Tuning a nanobody against ribosomal protein uL24

Target, large ribosomal subunit protein uL24 from Lacticaseibacillus casei: MKFKTGDKVRVMRGKDAGKEGQITKVLKDADKVVVEGINMIKKHQKPNNANPQGGIIDKEAPIHVSNVMLLDPDTNKPTRIGSEVKDGNKVRIAKKSGTAIDK

Starting nanobody (numbered sequentially along the chain): EVQLQASGGGLVQPGGSLRLSCAASGITVSSYYMSWYRQAPGKQREVVATITIDGKAKYQDSVEGRFTISRDMAKNTVYLQMNSLKPEDTAVYFCNAFSDSGDIEDYWGQGTQVTVSS

Here is the predicted structure of the unmutated complex.
């Protein structure tokens, strides 16, 4: 999985095309990510301590990684992700700029 | 050189209308996803409308029914008709052209200020 929690991404297609947000969860086995404010659904929540009355809440549903592209942390533009080895560790780079994504 | 020239902003009262224009040169608007973004002070930019390559329009929920994105192929221009404007619509509006069918292309115009105030 080339995406990590905290990555800023843009949705490239579908109902949320053009929306941008940070990845909050990576679902590696499903090739999906959860992105803040993206793919909002309504979910029935049973009463609990945080919401004693329960009811309908808004929640982000997962979106397939083929539908998002990383935003370069320096330029804030879409980029494909490459990798290189620095000090024995594999780090992600923005392919077009060569900028390290993992700082 | 690719240029996106945004215009049509201004000061308007709540309930008023404005039409933004984005004149493109160096690209053909039908070959790109054309979008309007807006950014209010202290907030992250957000997409408000997109017209896809096949001409389908998509809108942020808060503007759907009030804003209309369109394009004029002969003038190579994209429009955003903004009706029933609210103070919450106050922002700098930016035109964007995007393609990932070959090299990644992400072009931005200069912003045009929209202020909705009584």
């Amino acid at each position: 999985m080339k995406f990590k929690t905290g990555d800023k991404v843009r949705v490239m297609r579908g109902k949320d095309a053009g929306k941008e947000g940070q990845i909050t969860k990576v679902l590696k086995d499903a090739d999906k990510v959860v992105v803040e404010g993206i793919n909002m659904i309504k979910k029935h929540q049973k009463p609990n301590n945080a919401n004693p009355q329960g009811g309908i809440i808004d929640k982000e549903a997962p979106i397939h990684v083929s539908n998002v592209m990383l935003l370069d942390p320096d330029t804030n533009k879409p980029t494909r992700i490459g990798s290189e080895v620095k000090d024995g560790n594999k780090v992600r780079i923005a392919k077009k700029s060569g900028t390290a994504i993992d700082k | 050189e690719v240029q996106l020239q945004a215009s049509g902003g201004g000061l308007v009262q709540p309930g008023g209308s404005l039409r933004l224009s984005c004149a493109a040169s160096g690209i053909t608007v039908s070959s790109y996803y054309m979008s309007w973004y807006r950014q209010a002070p202290g907030k992250q930019r957000e997409v408000v409308a997109t017209i896809t390559i096949d001409g389908k329009a998509k809108y942020q929920d808060s503007v759907e029914g009030r804003f209309t994105i369109s394009r004029d192929m002969a003038k190579n221009t994209v429009y955003l008709q903004m009706n029933s404007l609210k103070p919450e619509d106050t922002a700098v509006y930016f035109c964007n052209a995007f393609s990932d069918s070959g090299d990644i292309e992400d072009y931005w115009g200069q912003g045009t200020q929209v202020t909705v105030s009584s």

Every structure and every effect on binding below was computed by a prediction model, and none was measured.

1. The first mutant, F98Y with I104V, was predicted to bind far worse than the starting parent. In the parent's CDR3, Phe98 lay against target Met12 and Pro78, while Ile104 touched target Met69, Pro78, Thr79 and Arg80 and made a backbone hydrogen bond to Lys96. Adding a hydroxyl and trimming a carbon may have spoiled that fit, but the mutant had no reliable pose to inspect.

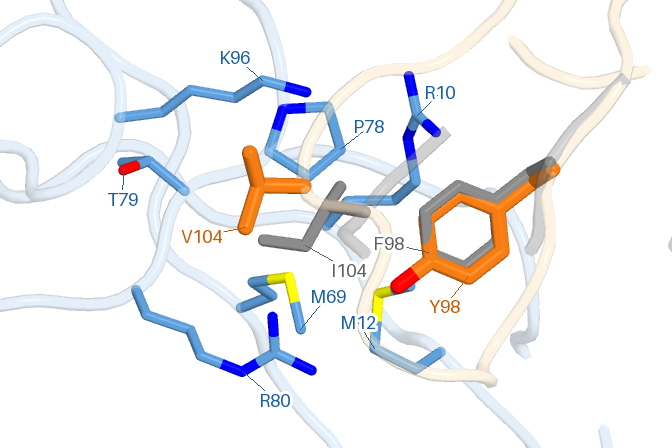
F98Y and I104V overlaid on the parent's pose near target Met12, Met69 and Pro78, with old side chains gray, new ones orange and target residues blue. Throughout, dashed lines are the polar contacts of just the one model drawn; some don't hold up in repeat predictions, and the text doesn't count them.

2. Predicted binding by the F98L, D100Y mutant trailed the parent's by a wide margin. CDR3 Asp100 had formed a salt bridge with target Arg13, which neutral tyrosine cannot replace, and leucine removed the flat ring beside target Met12. Either loss could explain why the model found no convincing placement.

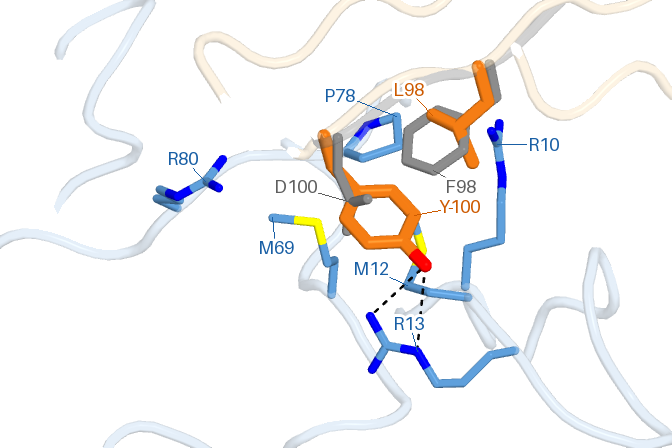
F98L and D100Y with target Met12, Arg13 and Pro78.

3. Next came F98Y with D103E, and predicted affinity worsened. CDR3 Asp103 had no steady partner and glutamate kept its charge, so suspicion fell on the hydroxyl added near target Met12 and Pro78. With two swaps and an uncertain pose, that remained an inference.

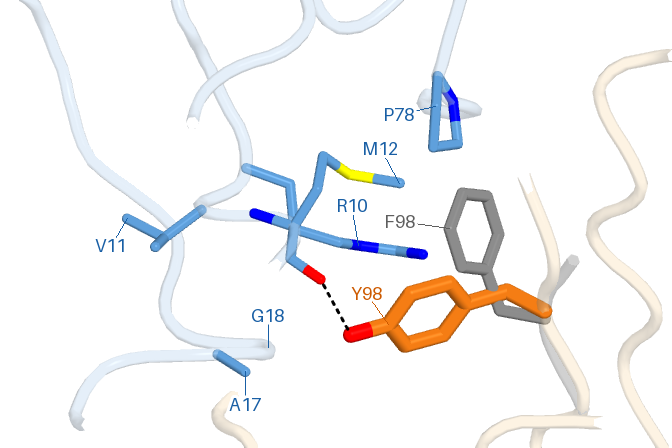
F98Y with target Arg10, Met12, Ala17 and Pro78.

4. With K58L, I104M and D106S, the modelled interaction was severely undermined. CDR2 Lys58 had rested against target Gly14, and CDR3 Asp106 had paired with target Arg10 while touching Pro78. Serine gave up that charge pairing, and methionine put a more flexible chain where Ile104 had nestled. No dependable complex emerged.

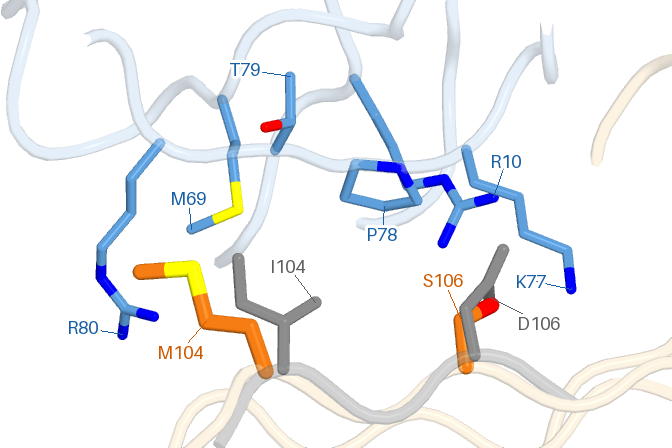
I104M and D106S overlaid on the parent's pose, with target Arg10, Met69 and Pro78.

5. The K58Y, F98V, D106Y combination was computed to be highly detrimental, and its orientation was unresolved. Valine offered target Met12 much less surface than Phe98 had, and Tyr106 offered target Arg10 no negative charge. Those losses could have masked any effect of the new ring at position 58.

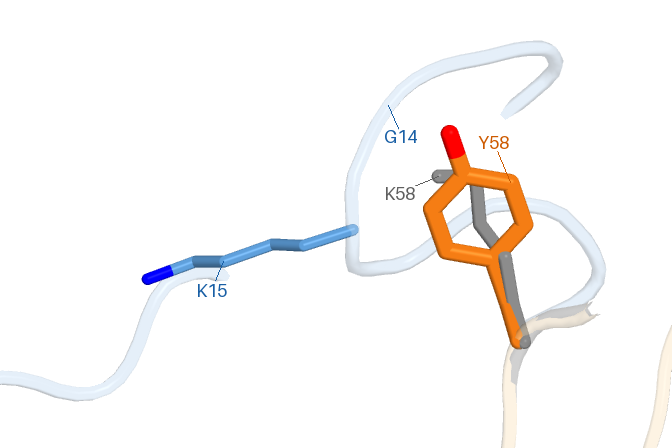
K58Y overlaid on the parent's pose, beside target Gly14 and Lys15.

6. Predicted binding by the K58Q, G102S mutant surpassed the parent's. Where Lys58 had only leaned on target Gly14, Gln58 hydrogen-bonded to its backbone. A neutral amide plausibly suited this loop, which carries the positive Arg13 and Lys15. In CDR3, Gly102 had grazed target Arg80, and Ser102 found no lasting contact. Glutamine looked the likelier contributor, though it was not tested alone. Both swaps went into the new parent.

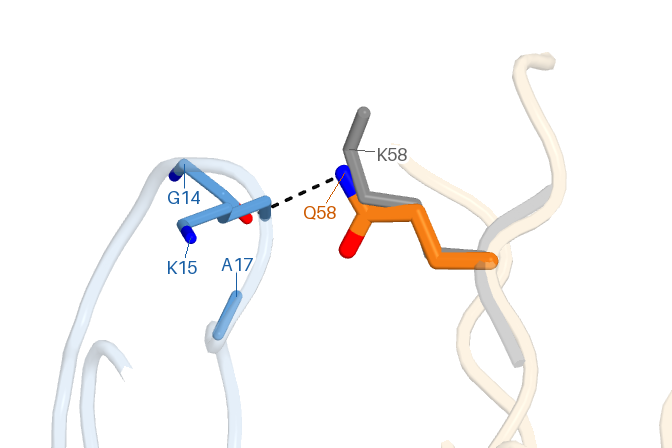
K58Q with target Gly14, Lys15 and Ala17.

7. Y33V, I104T and D106E were tried together, and expected affinity fell sharply, leaving no trustworthy pose. CDR1 Tyr33 had only brushed target Met12 and Arg13. Threonine brought a polar group to the patch around target Met69 and Pro78. Glu106 kept its charge, but its extra length may have misaligned the salt bridge to target Arg10.

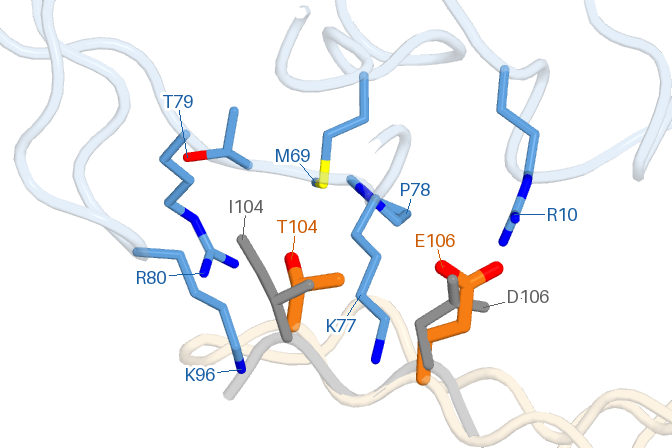
I104T and D106E overlaid on the parent's pose, with target Arg10, Met69 and Pro78.

8. Under Y33F, F98Y and I104L, the predicted interaction was greatly weakened, and the model could not settle on a binding mode. All were conservative swaps: a hydroxyl removed, another added and a branch moved. The old contacts did not explain so large a drop, although Tyr98 beside target Met12 again featured in a loss.

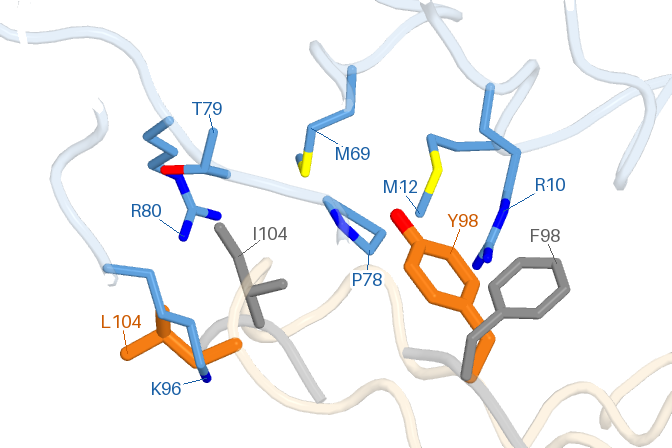
F98Y and I104L overlaid on the parent's pose, with target Met12, Met69 and Pro78.

9. The model judged Y33D, Q58D and F98V very harmful as a set, with no credible docking. Acidic residues might seem natural near a basic target loop, but aspartate is shorter than glutamine and cannot normally donate a hydrogen bond, so it may have lost Gln58's link to the target Gly14 backbone. Both aromatic rings near target Met12 also disappeared.

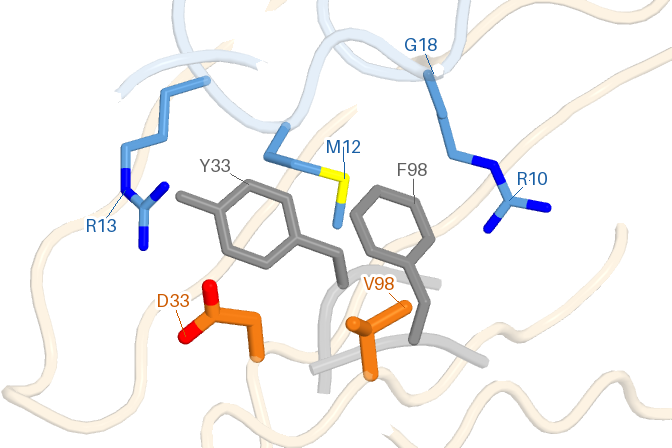
Y33D and F98V with target Arg10, Met12, Arg13 and Gly18.

10. Modelled binding by the F98Y, I104L, D106N mutant fell far behind the parent's. Asparagine preserved the size of Asp106 but removed the charge that paired with target Arg10. The other two swaps had already appeared in a poor mutant, and this pose was also doubtful, so the cost of neutralizing position 106 stayed unclear.

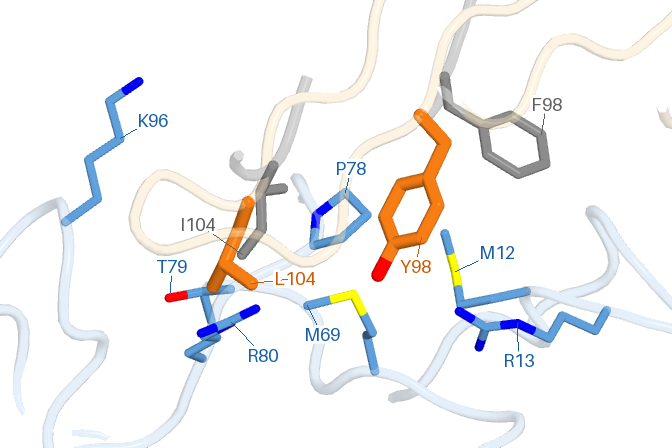
F98Y and I104L with target Met12, Met69, Pro78 and Arg80.

11. For F98R, D103Y and I104Y, predicted affinity dropped steeply, and no firm arrangement was found. Arginine replaced the nonpolar ring beside target Met12 with a positive charge, near target Arg10. Tyrosine may also have been too bulky for Ile104's place by target Met69 and Pro78. Asp103 still had no steady contact to lose.

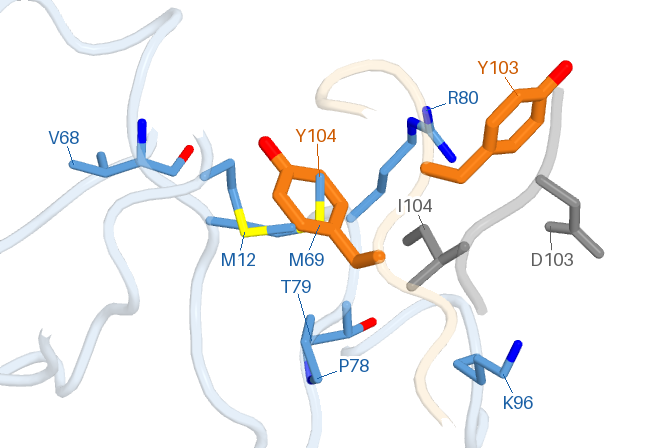
D103Y and I104Y overlaid on the parent's pose, with target Met69, Pro78, Arg80 and Lys96.

12. N96T, F98V and D100I together left the computed interaction badly damaged and its geometry undefined. The nanobody's Asn96, in CDR3, had only skimmed target Arg10. Asp100 had contacted target Met12 and Met69 besides pairing with Arg13. Isoleucine might suit the methionines, but it sacrificed the salt bridge just as Phe98 lost its ring.

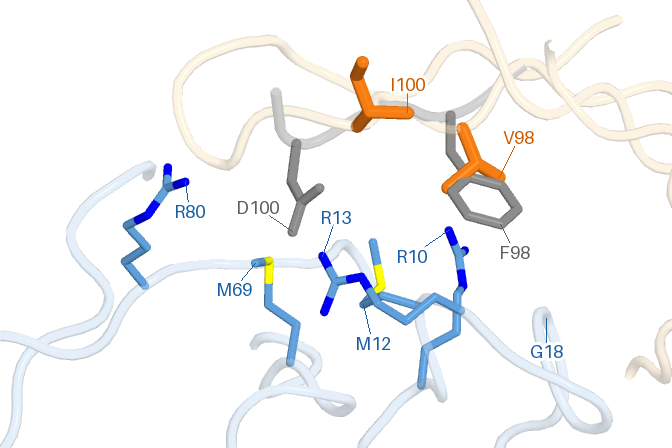
F98V and D100I overlaid on the parent's pose, with target Met12, Arg13 and Met69.

13. The Q58Y, N96Y, I104K mutant was rated strongly unfavorable for predicted binding and could not be placed with confidence. Tyrosine removed the amide that bonded to target Gly14, and a second tyrosine added bulk near target Arg10. Lys104 would have brought positive charge toward target Arg80 and Lys96, a plausible source of repulsion.

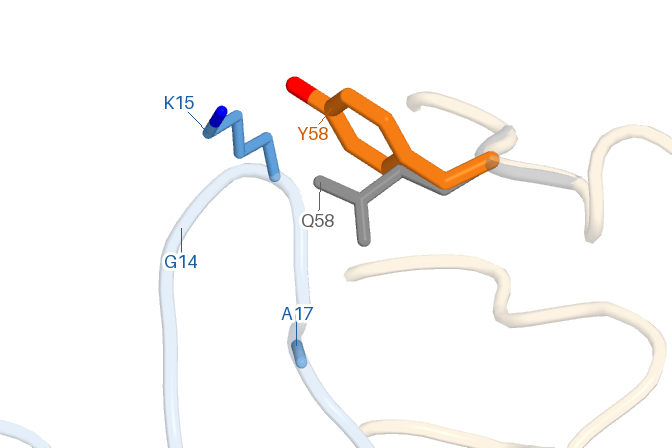
Q58Y overlaid on the parent's pose, with target Gly14, Lys15 and Ala17.

14. Predicted binding by the T52L, S102R, I104P mutant exceeded the parent's. Pro104 kept the backbone hydrogen bond to target Lys96 and the contact with Met69, and traded Pro78, Thr79 and Arg80 for Met12. Its ring may have stiffened CDR3 in a useful shape. CDR2 Leu52 lightly touched target Gly14 and Ala17, and Arg102 grazed target Met69 and Arg80, where neither predecessor had held a contact. Elsewhere, Thr50 and Gln58 gained hydrogen bonds to the backbones of target Ala17 and Lys15 respectively, Phe98 reached Ala17, and Asp100 left Met69. No swap could be credited alone, and all three were carried into the new parent.

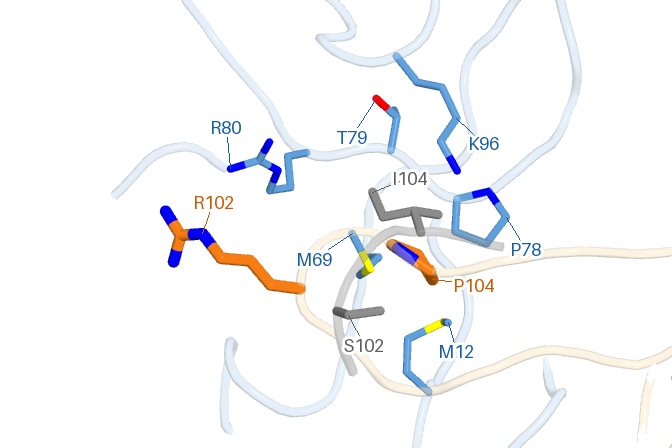
S102R and I104P with target Met12, Met69, Arg80 and Lys96.

15. T50P, N96I and R102N followed, and expected affinity worsened greatly, with no clear pose. Proline lacks the hydroxyl of CDR2 Thr50, so it probably forfeited the hydrogen bond to target Ala17, and it could have distorted the nanobody's strand. Asn96 and Arg102 had made only glancing contacts.

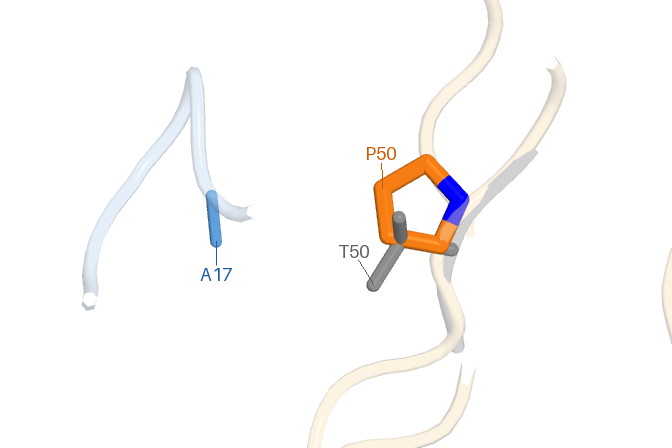
T50P overlaid on the parent's pose, beside target Ala17.

16. With D100W and P104D, the predicted interaction was heavily undermined and the nanobody shifted position. Asp100 had held target Arg13 through a salt bridge, a backbone hydrogen bond and packing, but Trp100 kept only the packing. Asp104 lost proline's contacts with target Met12 and Met69, and its hydrogen bond to Lys96 dwindled to a faint touch. The salt bridge that the parent's Asp103 now made with target Lys96 also went. The acid seemed better placed at 100 than against the methionines.

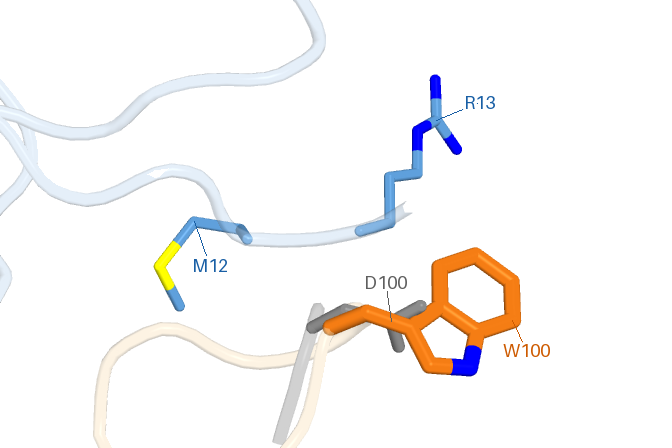
D100W with target Met12 and Arg13.

17. The L52S, N96Q, P104Q mutant was computed to be very detrimental to binding. Glutamine replaced the rigid, nonpolar ring beside target Met12 and Met69 with a flexible, polar chain. That seemed a likelier cause than changing the light contacts of Leu52 and Asn96, but there was no reliable structure to check.

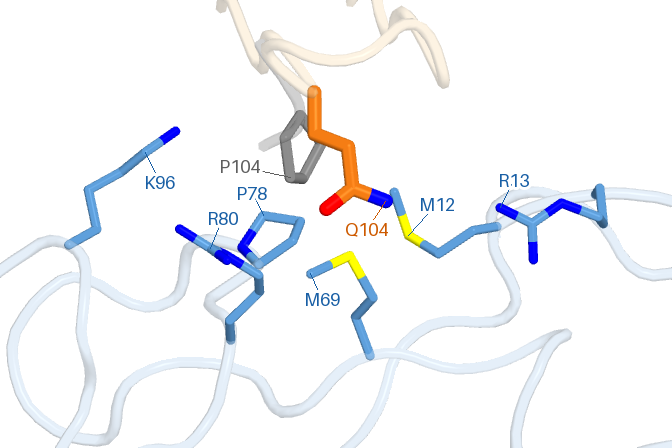
P104Q overlaid on the parent's pose, with target Met12, Met69 and Lys96.

18. Predicted binding by the Q58Y, D106N mutant lagged far behind the parent's, and its placement was uncertain. Gln58 had lain along target Lys15 and bonded to its backbone. Asp106 had paired with target Arg10, made a backbone hydrogen bond to Lys77 and touched Lys77 and Pro78. Losing the amide at 58, the charge at 106, or both could account for the drop.

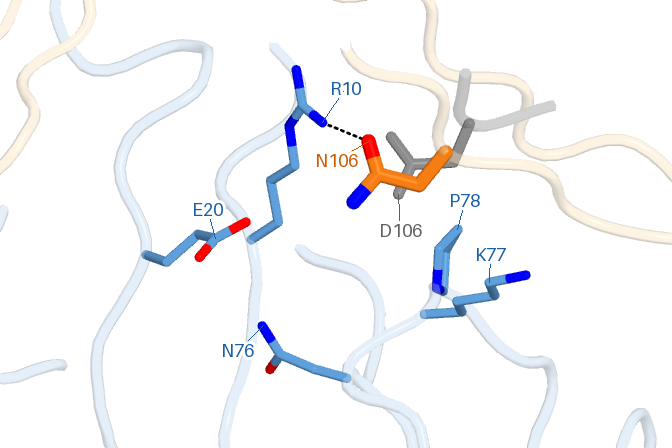
D106N with target Arg10, Lys77 and Pro78.

The best design was mutant 14, carrying T52L, K58Q, G102R and I104P relative to the start. It was predicted to bind far better than the starting nanobody, with moderate confidence in the interface.

Final sequence: EVQLQASGGGLVQPGGSLRLSCAASGITVSSYYMSWYRQAPGKQREVVATILIDGKAQYQDSVEGRFTISRDMAKNTVYLQMNSLKPEDTAVYFCNAFSDSRDPEDYWGQGTQVTVSS

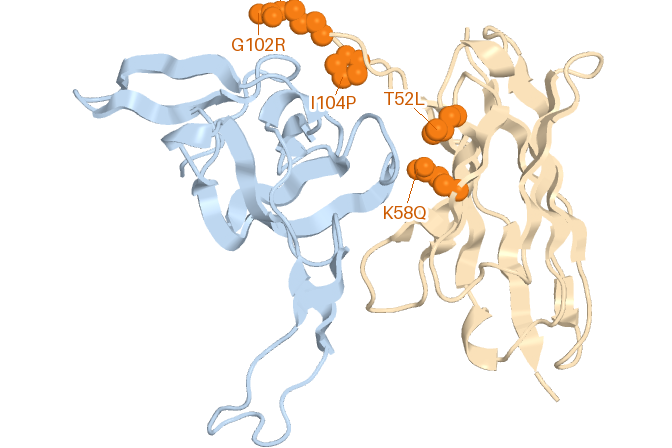
The final complex, with the target pale blue, the nanobody pale orange and side chains that differ from the start as orange spheres.

Because swaps always came in groups, the preferences at single positions were inferences. The predictions favored a CDR3 with acids facing the target's basic residues: Asp100 at Arg13, Asp106 at Arg10 and, with less evidence, Asp103 at Lys96. They also favored nonpolar rings around the target's methionines, with Phe98 against Met12, Arg10, Ala17 and Gly18, and Pro104 against Met12 and Met69. In CDR2 they favored neutral hydrogen bonders, Thr50 and Gln58, reaching the backbone of target Ala17 and Lys15, while CDR1 Tyr33 lay against target Arg13 and Ala17.

The framework contacts were never varied. Tyr37 hydrogen-bonded to target Arg10 and Gly18, Val47 touched target Gly18 and Lys19, and Arg45 bonded to target Glu20 and Asn76 despite the like charge of nearby Arg10.

The predictions disfavored every mutant that replaced Phe98, even with tyrosine, or replaced Asp100 or Asp106, even with glutamate at 106. At position 104, only proline appeared in an improvement over isoleucine, so being nonpolar did not seem to be enough there, and polar, charged or bulky side chains looked best avoided.